Researcher: An arginine stands out on the helical face of this target, a DUF4296 domain-containing protein from Roseivirga, and I have a 69-residue minibinder for that face.

The target sequence is: MKKVFLYVVVIIVFSCGKKEEGPADILSQEQMVSLLIDIREAEGKVATVTISKDSANIVYKELERRIFEKQQVDSALYQKSYDYYLLHTKKFIEITNVVIDSLKMRQQYLTSGRRSSK

The starting binder is: SLIKFAEYELSLLEIMAAYQDGNYKEFIKKAKKLLSDEEFKKFAEKFGKQSEILKKFIKLAKEVVEENN

Predicted structure:
């Protein structure tokens, strides 16, 4: 019966939006950026390897698991957050632009580095 | 390449946002162009089961294209 007030409170909380630290109910935009940089890199690496689809999926799932472990993120929380940002598409566009900028800088470093490590 | 896949996902989000904003003609134009792109088709085949944005885009684009038949 107070569900209208609950919806209003939820909207107000999202408007406060600077608190992107702890794992509340949704990953912050900054946490999503960090995860998606690593996930897109893993996808790209798997995409360039000539192996079967089944082997590629196994390798990708292991890389994904390591990313979630490294960043201490539960895969269910990531999926929930992904679905949230799909509903808030302008926020997801902001996240994706930062991810692309970071990937471009990473690629530029690797491509221009004639002093690649060993 | 790894950036190309991220750029496809950005394009999908921007096209979906155009639809949400009522830019219906822009959605159809961009959706038709993207669906005819051979590199996009390869991306969609490889990541179609794992990308929720790609699944939503394909479903919506097919519905809209059928309505504008």
């Amino acid at each position: 019966m107070k569900k209208v007030f609950l919806y209003v409170v939820v909207i107000i909380v999202f408007s406060c939006g600077k608190k992107e630290e702890g794992p509340a109910d949704i990953l912050s935009q900054e946490q999503m950026v960090s995860l998606l940089i690593d996930i897109r890199e893993a996808e790209g690496k798997v995409a360039t390897v000539t192996i079967s689809k089944d082997s590629a999926n196994i390798v990708y799932k292991e890389l994904e698991r390591r990313i979630f472990e490294k960043q201490q993120v539960d895969s269910a929380l990531y999926q929930k957050s992904y679905d949230y940002y799909l509903l808030h598409t302008k926020k997801f566009i902001e996240i994706t632009n930062v991810v692309i900028d970071s990937l471009k800088m990473r690629q530029q470093y690797l491509t221009s580095g004639r002093r690649s490590s060993k | 390449s790894l950036i190309k896949f991220a750029e496809y996902e950005l394009s999908l989000l921007e096209i979906m946002a155009a639809y949400q904003d009522g830019n219906y003609k822009e959605f159809i134009k961009k959706a038709k162009k993207l669906l005819s792109d051979e590199e996009f088709k390869k991306f969609a085949e490889k990541f179609g089961k794992q990308s929720e944005i790609l699944k939503k885009f394909i479903k919506l684009a097919k519905e809209v294209v059928e309505e504008n038949n």

Modeller: That arginine is the target's R40. The structures and binding effects I describe are all computed, so none should be taken as an experimental finding.

Researcher: Would ordering I53G give me a better binder than I have now?

Modeller: Yes, a far better one, by prediction. The binder's I53, in helix 4, rests against the target's L86, which glycine only grazes. Meanwhile the binder's E9 gains a hydrogen bond to the target's Y82, and its L10 reaches the target's I93. Removing the bulk may let the helices settle more comfortably. This candidate becomes the current lead.

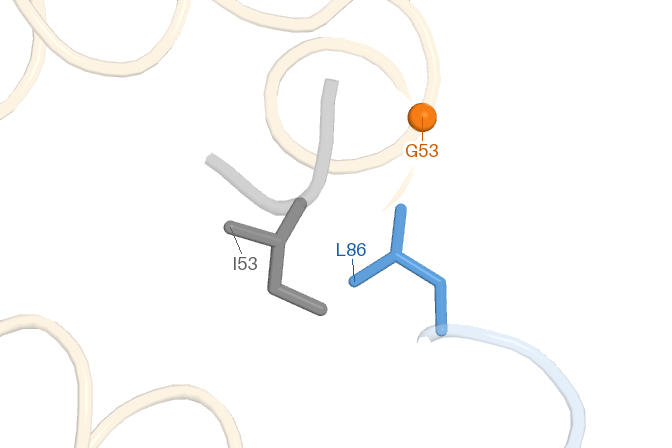
I53G beside the target's L86, with the old binder laid onto the new pose, the old side chain gray, the new one orange and target residues blue. Dashes in these pictures mark polar contacts in a single prediction; the text goes by what most predictions agree on, which may be fewer bonds.

Researcher: Is L54F favourable or unfavourable for binding?

Modeller: Neither; the prediction looks neutral. Leucine and phenylalanine at this helix 4 position both lie against the target's Y82 and L86, so the ring finds no new partner. The current lead keeps leucine.

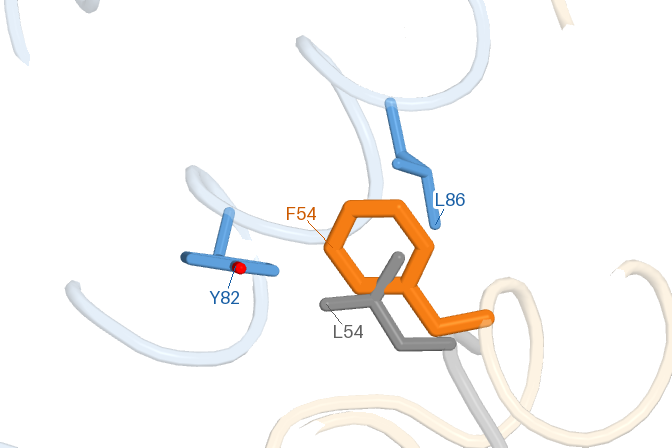
L54F with the target's Y82 and L86.

Researcher: Quick sanity check on I3A: gain, loss, or wash?

Modeller: A predicted gain. In helix 1, isoleucine presses against the target's L103, K104 and Q107, while alanine only skims that area. The binder's neighbouring L2 now meets the target's R106 and Q107, with a backbone hydrogen bond to the latter, probably because it has room to approach. The current lead now carries I53G+I3A.

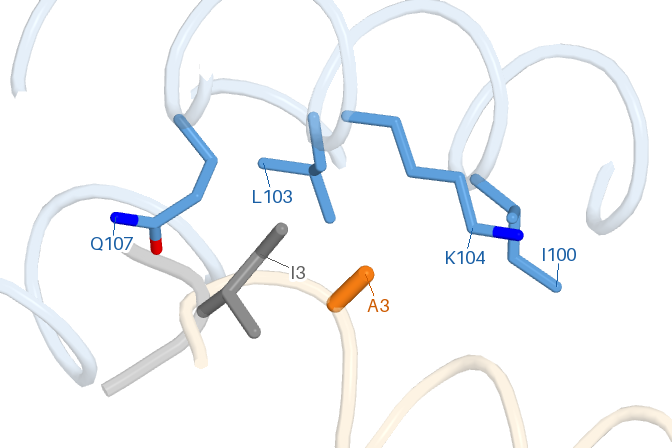
I3A with the target's I100, L103, K104 and Q107.

Researcher: If E9K went into the binder, would the complex be more or less stable?

Modeller: Far less stable, in the model. E9, in helix 1, forms a salt bridge with the target's R40 and a hydrogen bond with its Y82. Lysine loses both and puts a positive charge beside the arginine. The pose shifts, plausibly in part from that repulsion, and E9 stays.

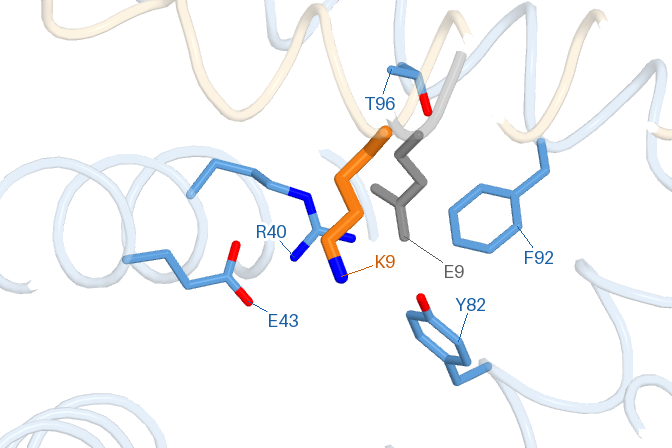
E9K with the target's R40, E43, Y82, F92 and T96.

Researcher: Is K46F something I'd regret ordering, binding-wise?

Modeller: Probably; predicted binding gets much worse. The binder's K46, in helix 3, has no lasting contact with the target, yet with phenylalanine the complex cannot be placed reliably. The contacts don't explain this, and lysine stays.

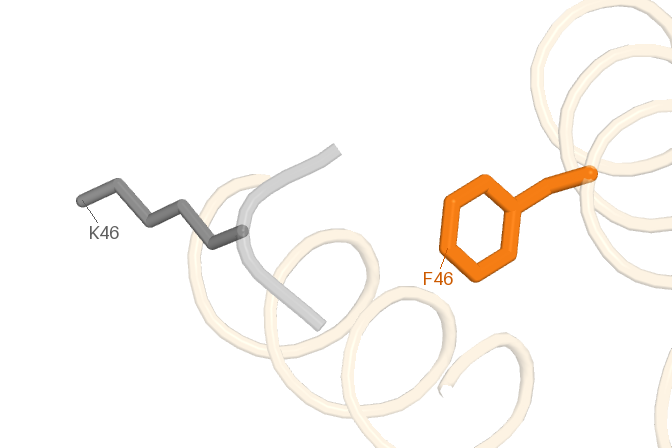
K46F laid onto the earlier design's pose, with no target residue near enough to draw.

Researcher: Would F5V give me a better binder?

Modeller: No, an equivalent one is expected. Phenylalanine in helix 1 leans on the target's R40, and valine does too, so the aromatic ring seems dispensable. The current lead is unchanged.

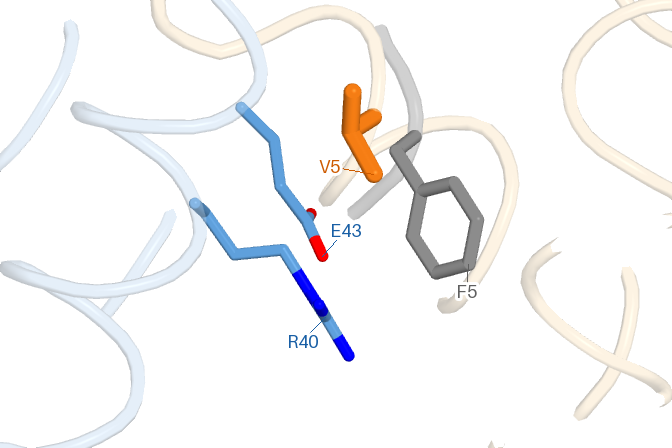
F5V with the target's R40 and E43.

Researcher: Tell me whether S51G is favourable or unfavourable.

Modeller: Unfavourable, as modelled. S51, in the loop before helix 4, sits against the target's Y82 and hydrogen-bonds to its D83. Glycine keeps neither contact, and the binder's Q50 loses its backbone hydrogen bond to the target's Q79. The serine hydroxyl likely helps anchor the loop, so it stays.

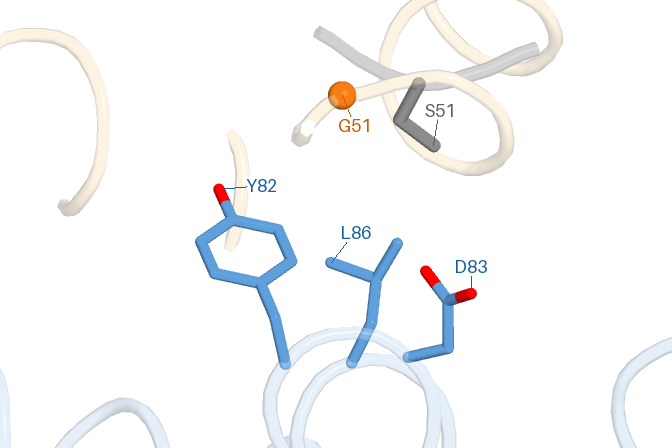
S51G with the target's Y82, D83 and L86.

Researcher: And L54V: gain, loss, or wash?

Modeller: A predicted wash. The shorter valine still meets the target's L86 but no longer reaches its Y82. Together with the phenylalanine result, this suggests the position accepts hydrophobic side chains of several sizes. Leucine remains.

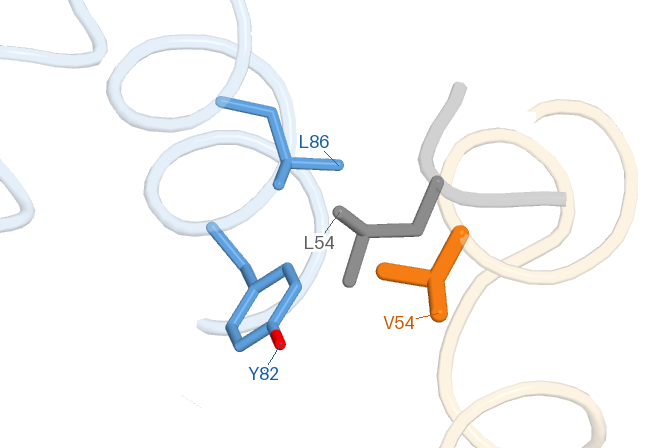
L54V with the target's Y82 and L86.

Researcher: With K25N, would the complex be more or less stable?

Modeller: About equally stable, by prediction. Neither lysine nor asparagine at this helix 2 position keeps in touch with the target, which may be why losing the charge matters little. The mutation is not carried forward.

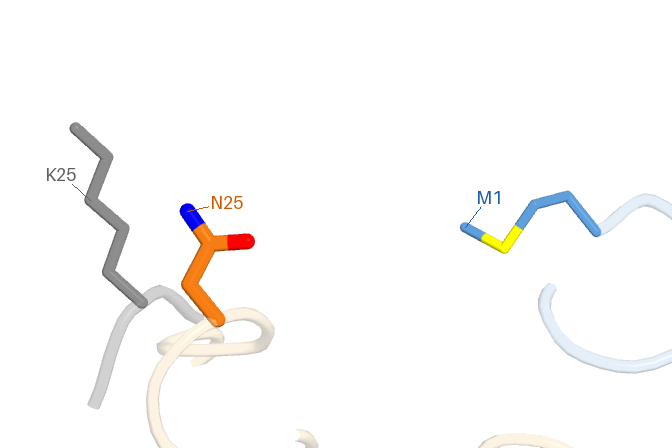
K25N with the target's M1.

Researcher: Would I regret ordering A17H?

Modeller: Not really; computed binding is about unchanged. Alanine in helix 1 only brushes the target's T89 and I93, whereas histidine hydrogen-bonds to T89 and lies against I93. However, the binder's L13 loses contact with T89, and its D21 loses a salt bridge to the target's K90. The changes may cancel, and alanine stays.

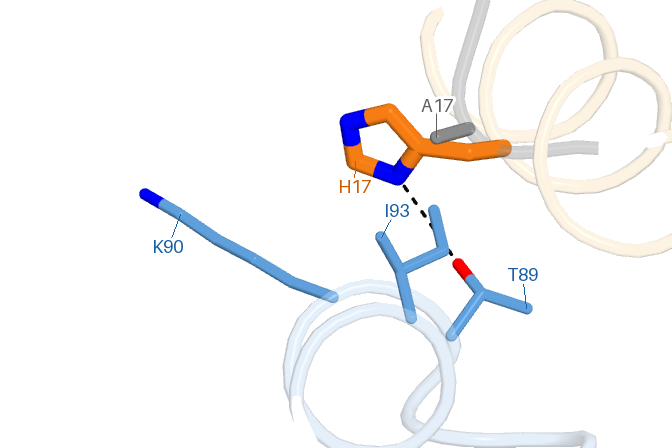
A17H with the target's T89, K90 and I93.

Researcher: Would ordering E9N improve on the current lead?

Modeller: No, it is predicted to be a far worse binder. Asparagine still hydrogen-bonds to the target's Y82, but it is shorter and uncharged, and the salt bridge to R40 disappears. That hydrogen bond alone seems insufficient, so glutamate stays.

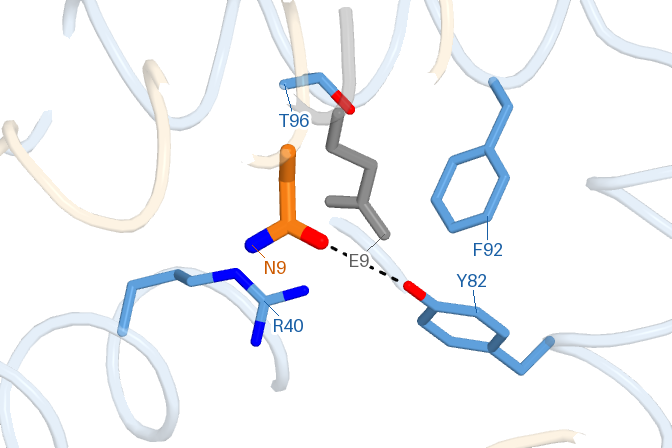
E9N with the target's R40, Y82, F92 and T96.

Researcher: Is A6L favourable or unfavourable?

Modeller: Strongly unfavourable in the prediction. Alanine in helix 1 nestles against the target's I100. Leucine touches both I100 and R40, but the pose moves, and the binder's L2 loses the target's G44 and R106 along with its hydrogen bond to Q107. The space is probably too tight for leucine, and the current lead keeps alanine.

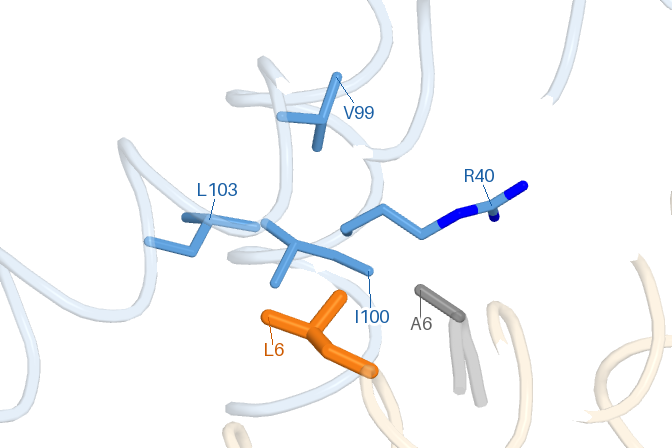
A6L with the target's R40, V99, I100 and L103.

Researcher: Quick check on K25R: gain, loss, or wash?

Modeller: A wash, as computed. Arginine keeps the positive charge and, like lysine, makes no persistent target contact. The backbone hydrogen bond from the binder's Q50 to the target's Q79 drops out with no evident cost. Lysine stays.

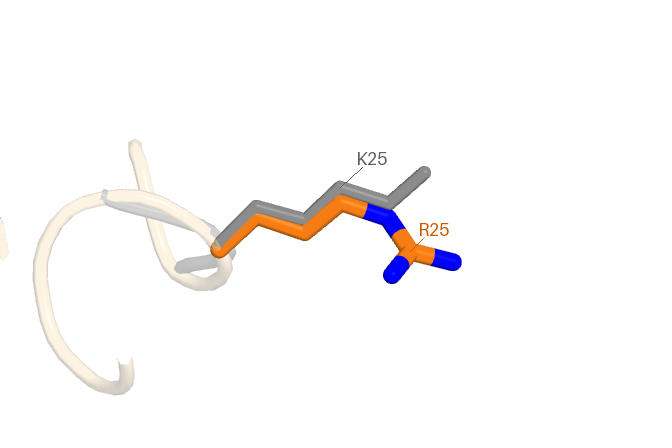
K25R with the old binder laid onto the new pose and no target residue near enough to draw.

Researcher: If E14M went in, would the complex be more or less stable?

Modeller: Much less stable, by prediction. E14, in helix 1, makes only glancing contact with the target's I93. Methionine might seem a natural partner for isoleucine, but no dependable binding arrangement emerges. So slight a contact doesn't account for the loss, and glutamate is retained.

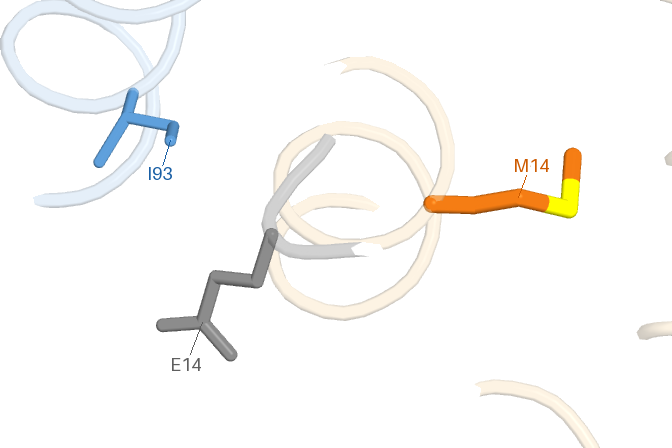
E14M laid onto the earlier design's pose, beside the target's I93.

Researcher: Is S1N a mutation I'd regret?

Modeller: Not really; binding is expected to stay about the same. At the binder's N-terminus, serine and asparagine are both polar and only graze the target's Q107. The current lead keeps serine.

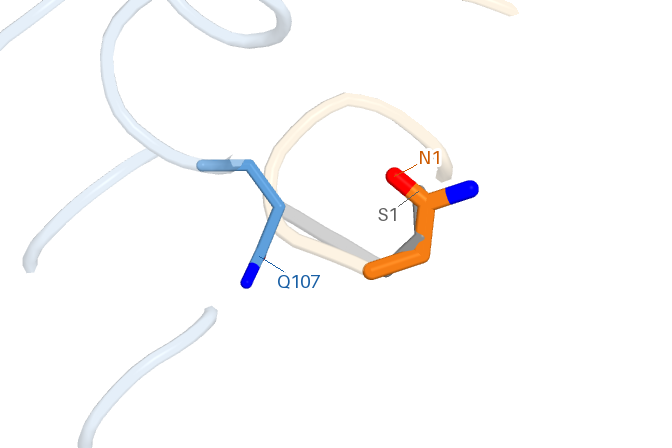
S1N with the target's Q107.

Researcher: Would E9I give me a better binder than I have now?

Modeller: No, a much worse one, in the model. Isoleucine only brushes the target's R40 and T96, and can form neither the salt bridge to R40 nor the hydrogen bond to Y82. It appears to leave those polar groups without their partner, so E9 remains.

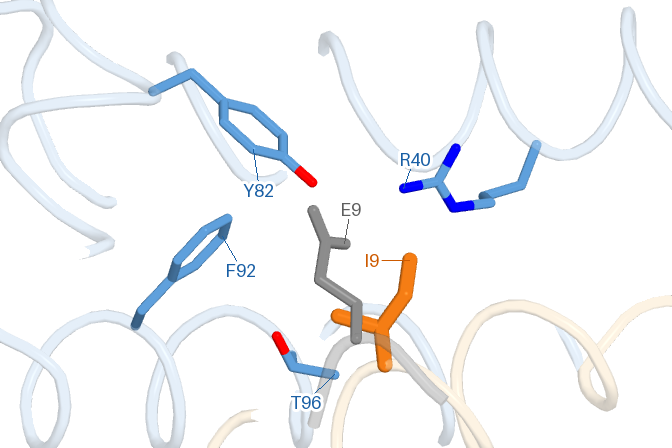
E9I with the target's R40, Y82, F92 and T96.

Researcher: Is L13F favourable or unfavourable for binding?

Modeller: Neither; it is predicted to be neutral. Leucine in helix 1 covers the target's T89, F92 and I93. Phenylalanine covers these and reaches L86 too, but leucine apparently serves this largely hydrophobic patch well enough, and it stays.

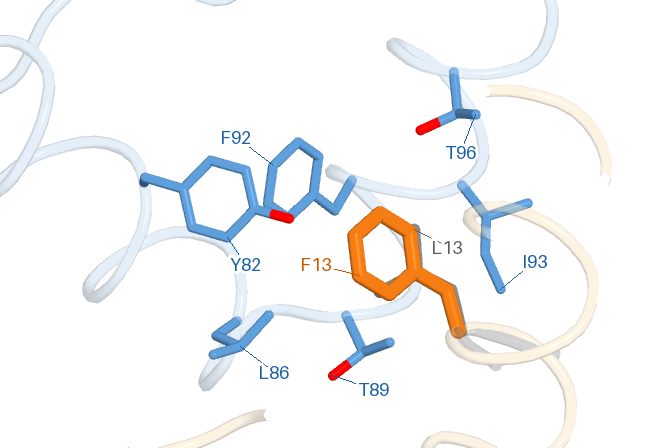
L13F with the target's Y82, L86, T89, F92, I93 and T96.

Researcher: What about E9D: gain, loss, or wash?

Modeller: A large predicted loss. Aspartate keeps the salt bridge to the target's R40 but, being one carbon shorter, misses Y82. The pose shifts, and the binder's S51 loses its hydrogen bond to the target's D83. Charge alone seems insufficient: of the residues tried here, only glutamate makes both the salt bridge and the hydrogen bond. It stays.

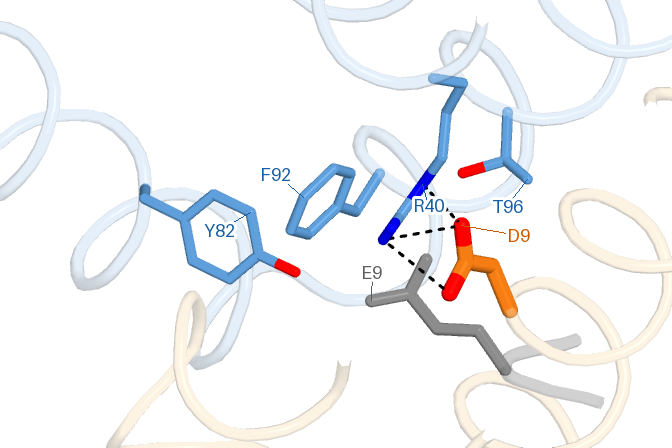
E9D with the target's R40, Y82, F92 and T96.

Researcher: Which design comes out best overall?

Modeller: The one carrying I53G+I3A, predicted to bind far better than the starting design, with a confidently modelled interface.

Its sequence is: SLAKFAEYELSLLEIMAAYQDGNYKEFIKKAKKLLSDEEFKKFAEKFGKQSEGLKKFIKLAKEVVEENN

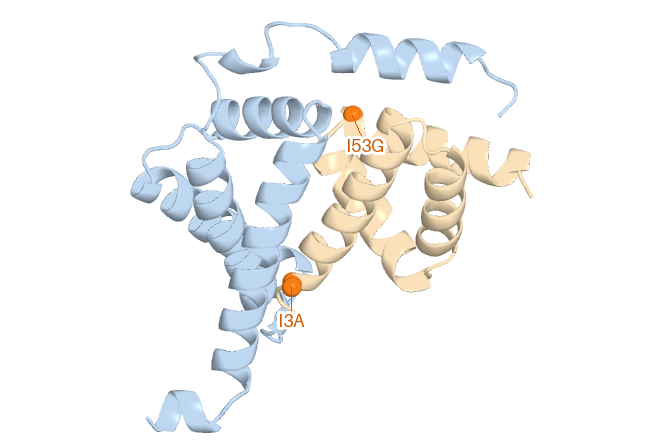
The whole final complex, with the target pale blue, the binder pale orange and the side chains that differ from the start as orange spheres.

Researcher: So what does this target want from a binder?

Modeller: The predictions favour glutamate at binder position 9, with the charge and reach to engage both R40 and Y82 on the target. They also favour serine at 51, bonded to the target's D83, and small residues at 3, 6 and 53. Both improvements come from trimming a side chain, apparently letting other residues sit better, as the binder's L2 does against the target's R106 and Q107.

Hydrophobic contact comes from the binder's L10 and L13 along the target's stretch from T89 to I100, and from its M16 and L54 at the target's L86. Positions 5, 13 and 54 tolerate the other hydrophobic residues tried, without predicted gain. Salt bridges from the binder's E7 and D21 to the target's K104 and K90 also feature, though neither binder residue is mutated here.

The predictions argue against shortening, neutralising or reversing the charge of E9, adding bulk at 6, or removing the serine side chain at 51. They also disfavour the hydrophobic replacements tried at E14 and K46, so a residue with little target contact is not automatically free to change.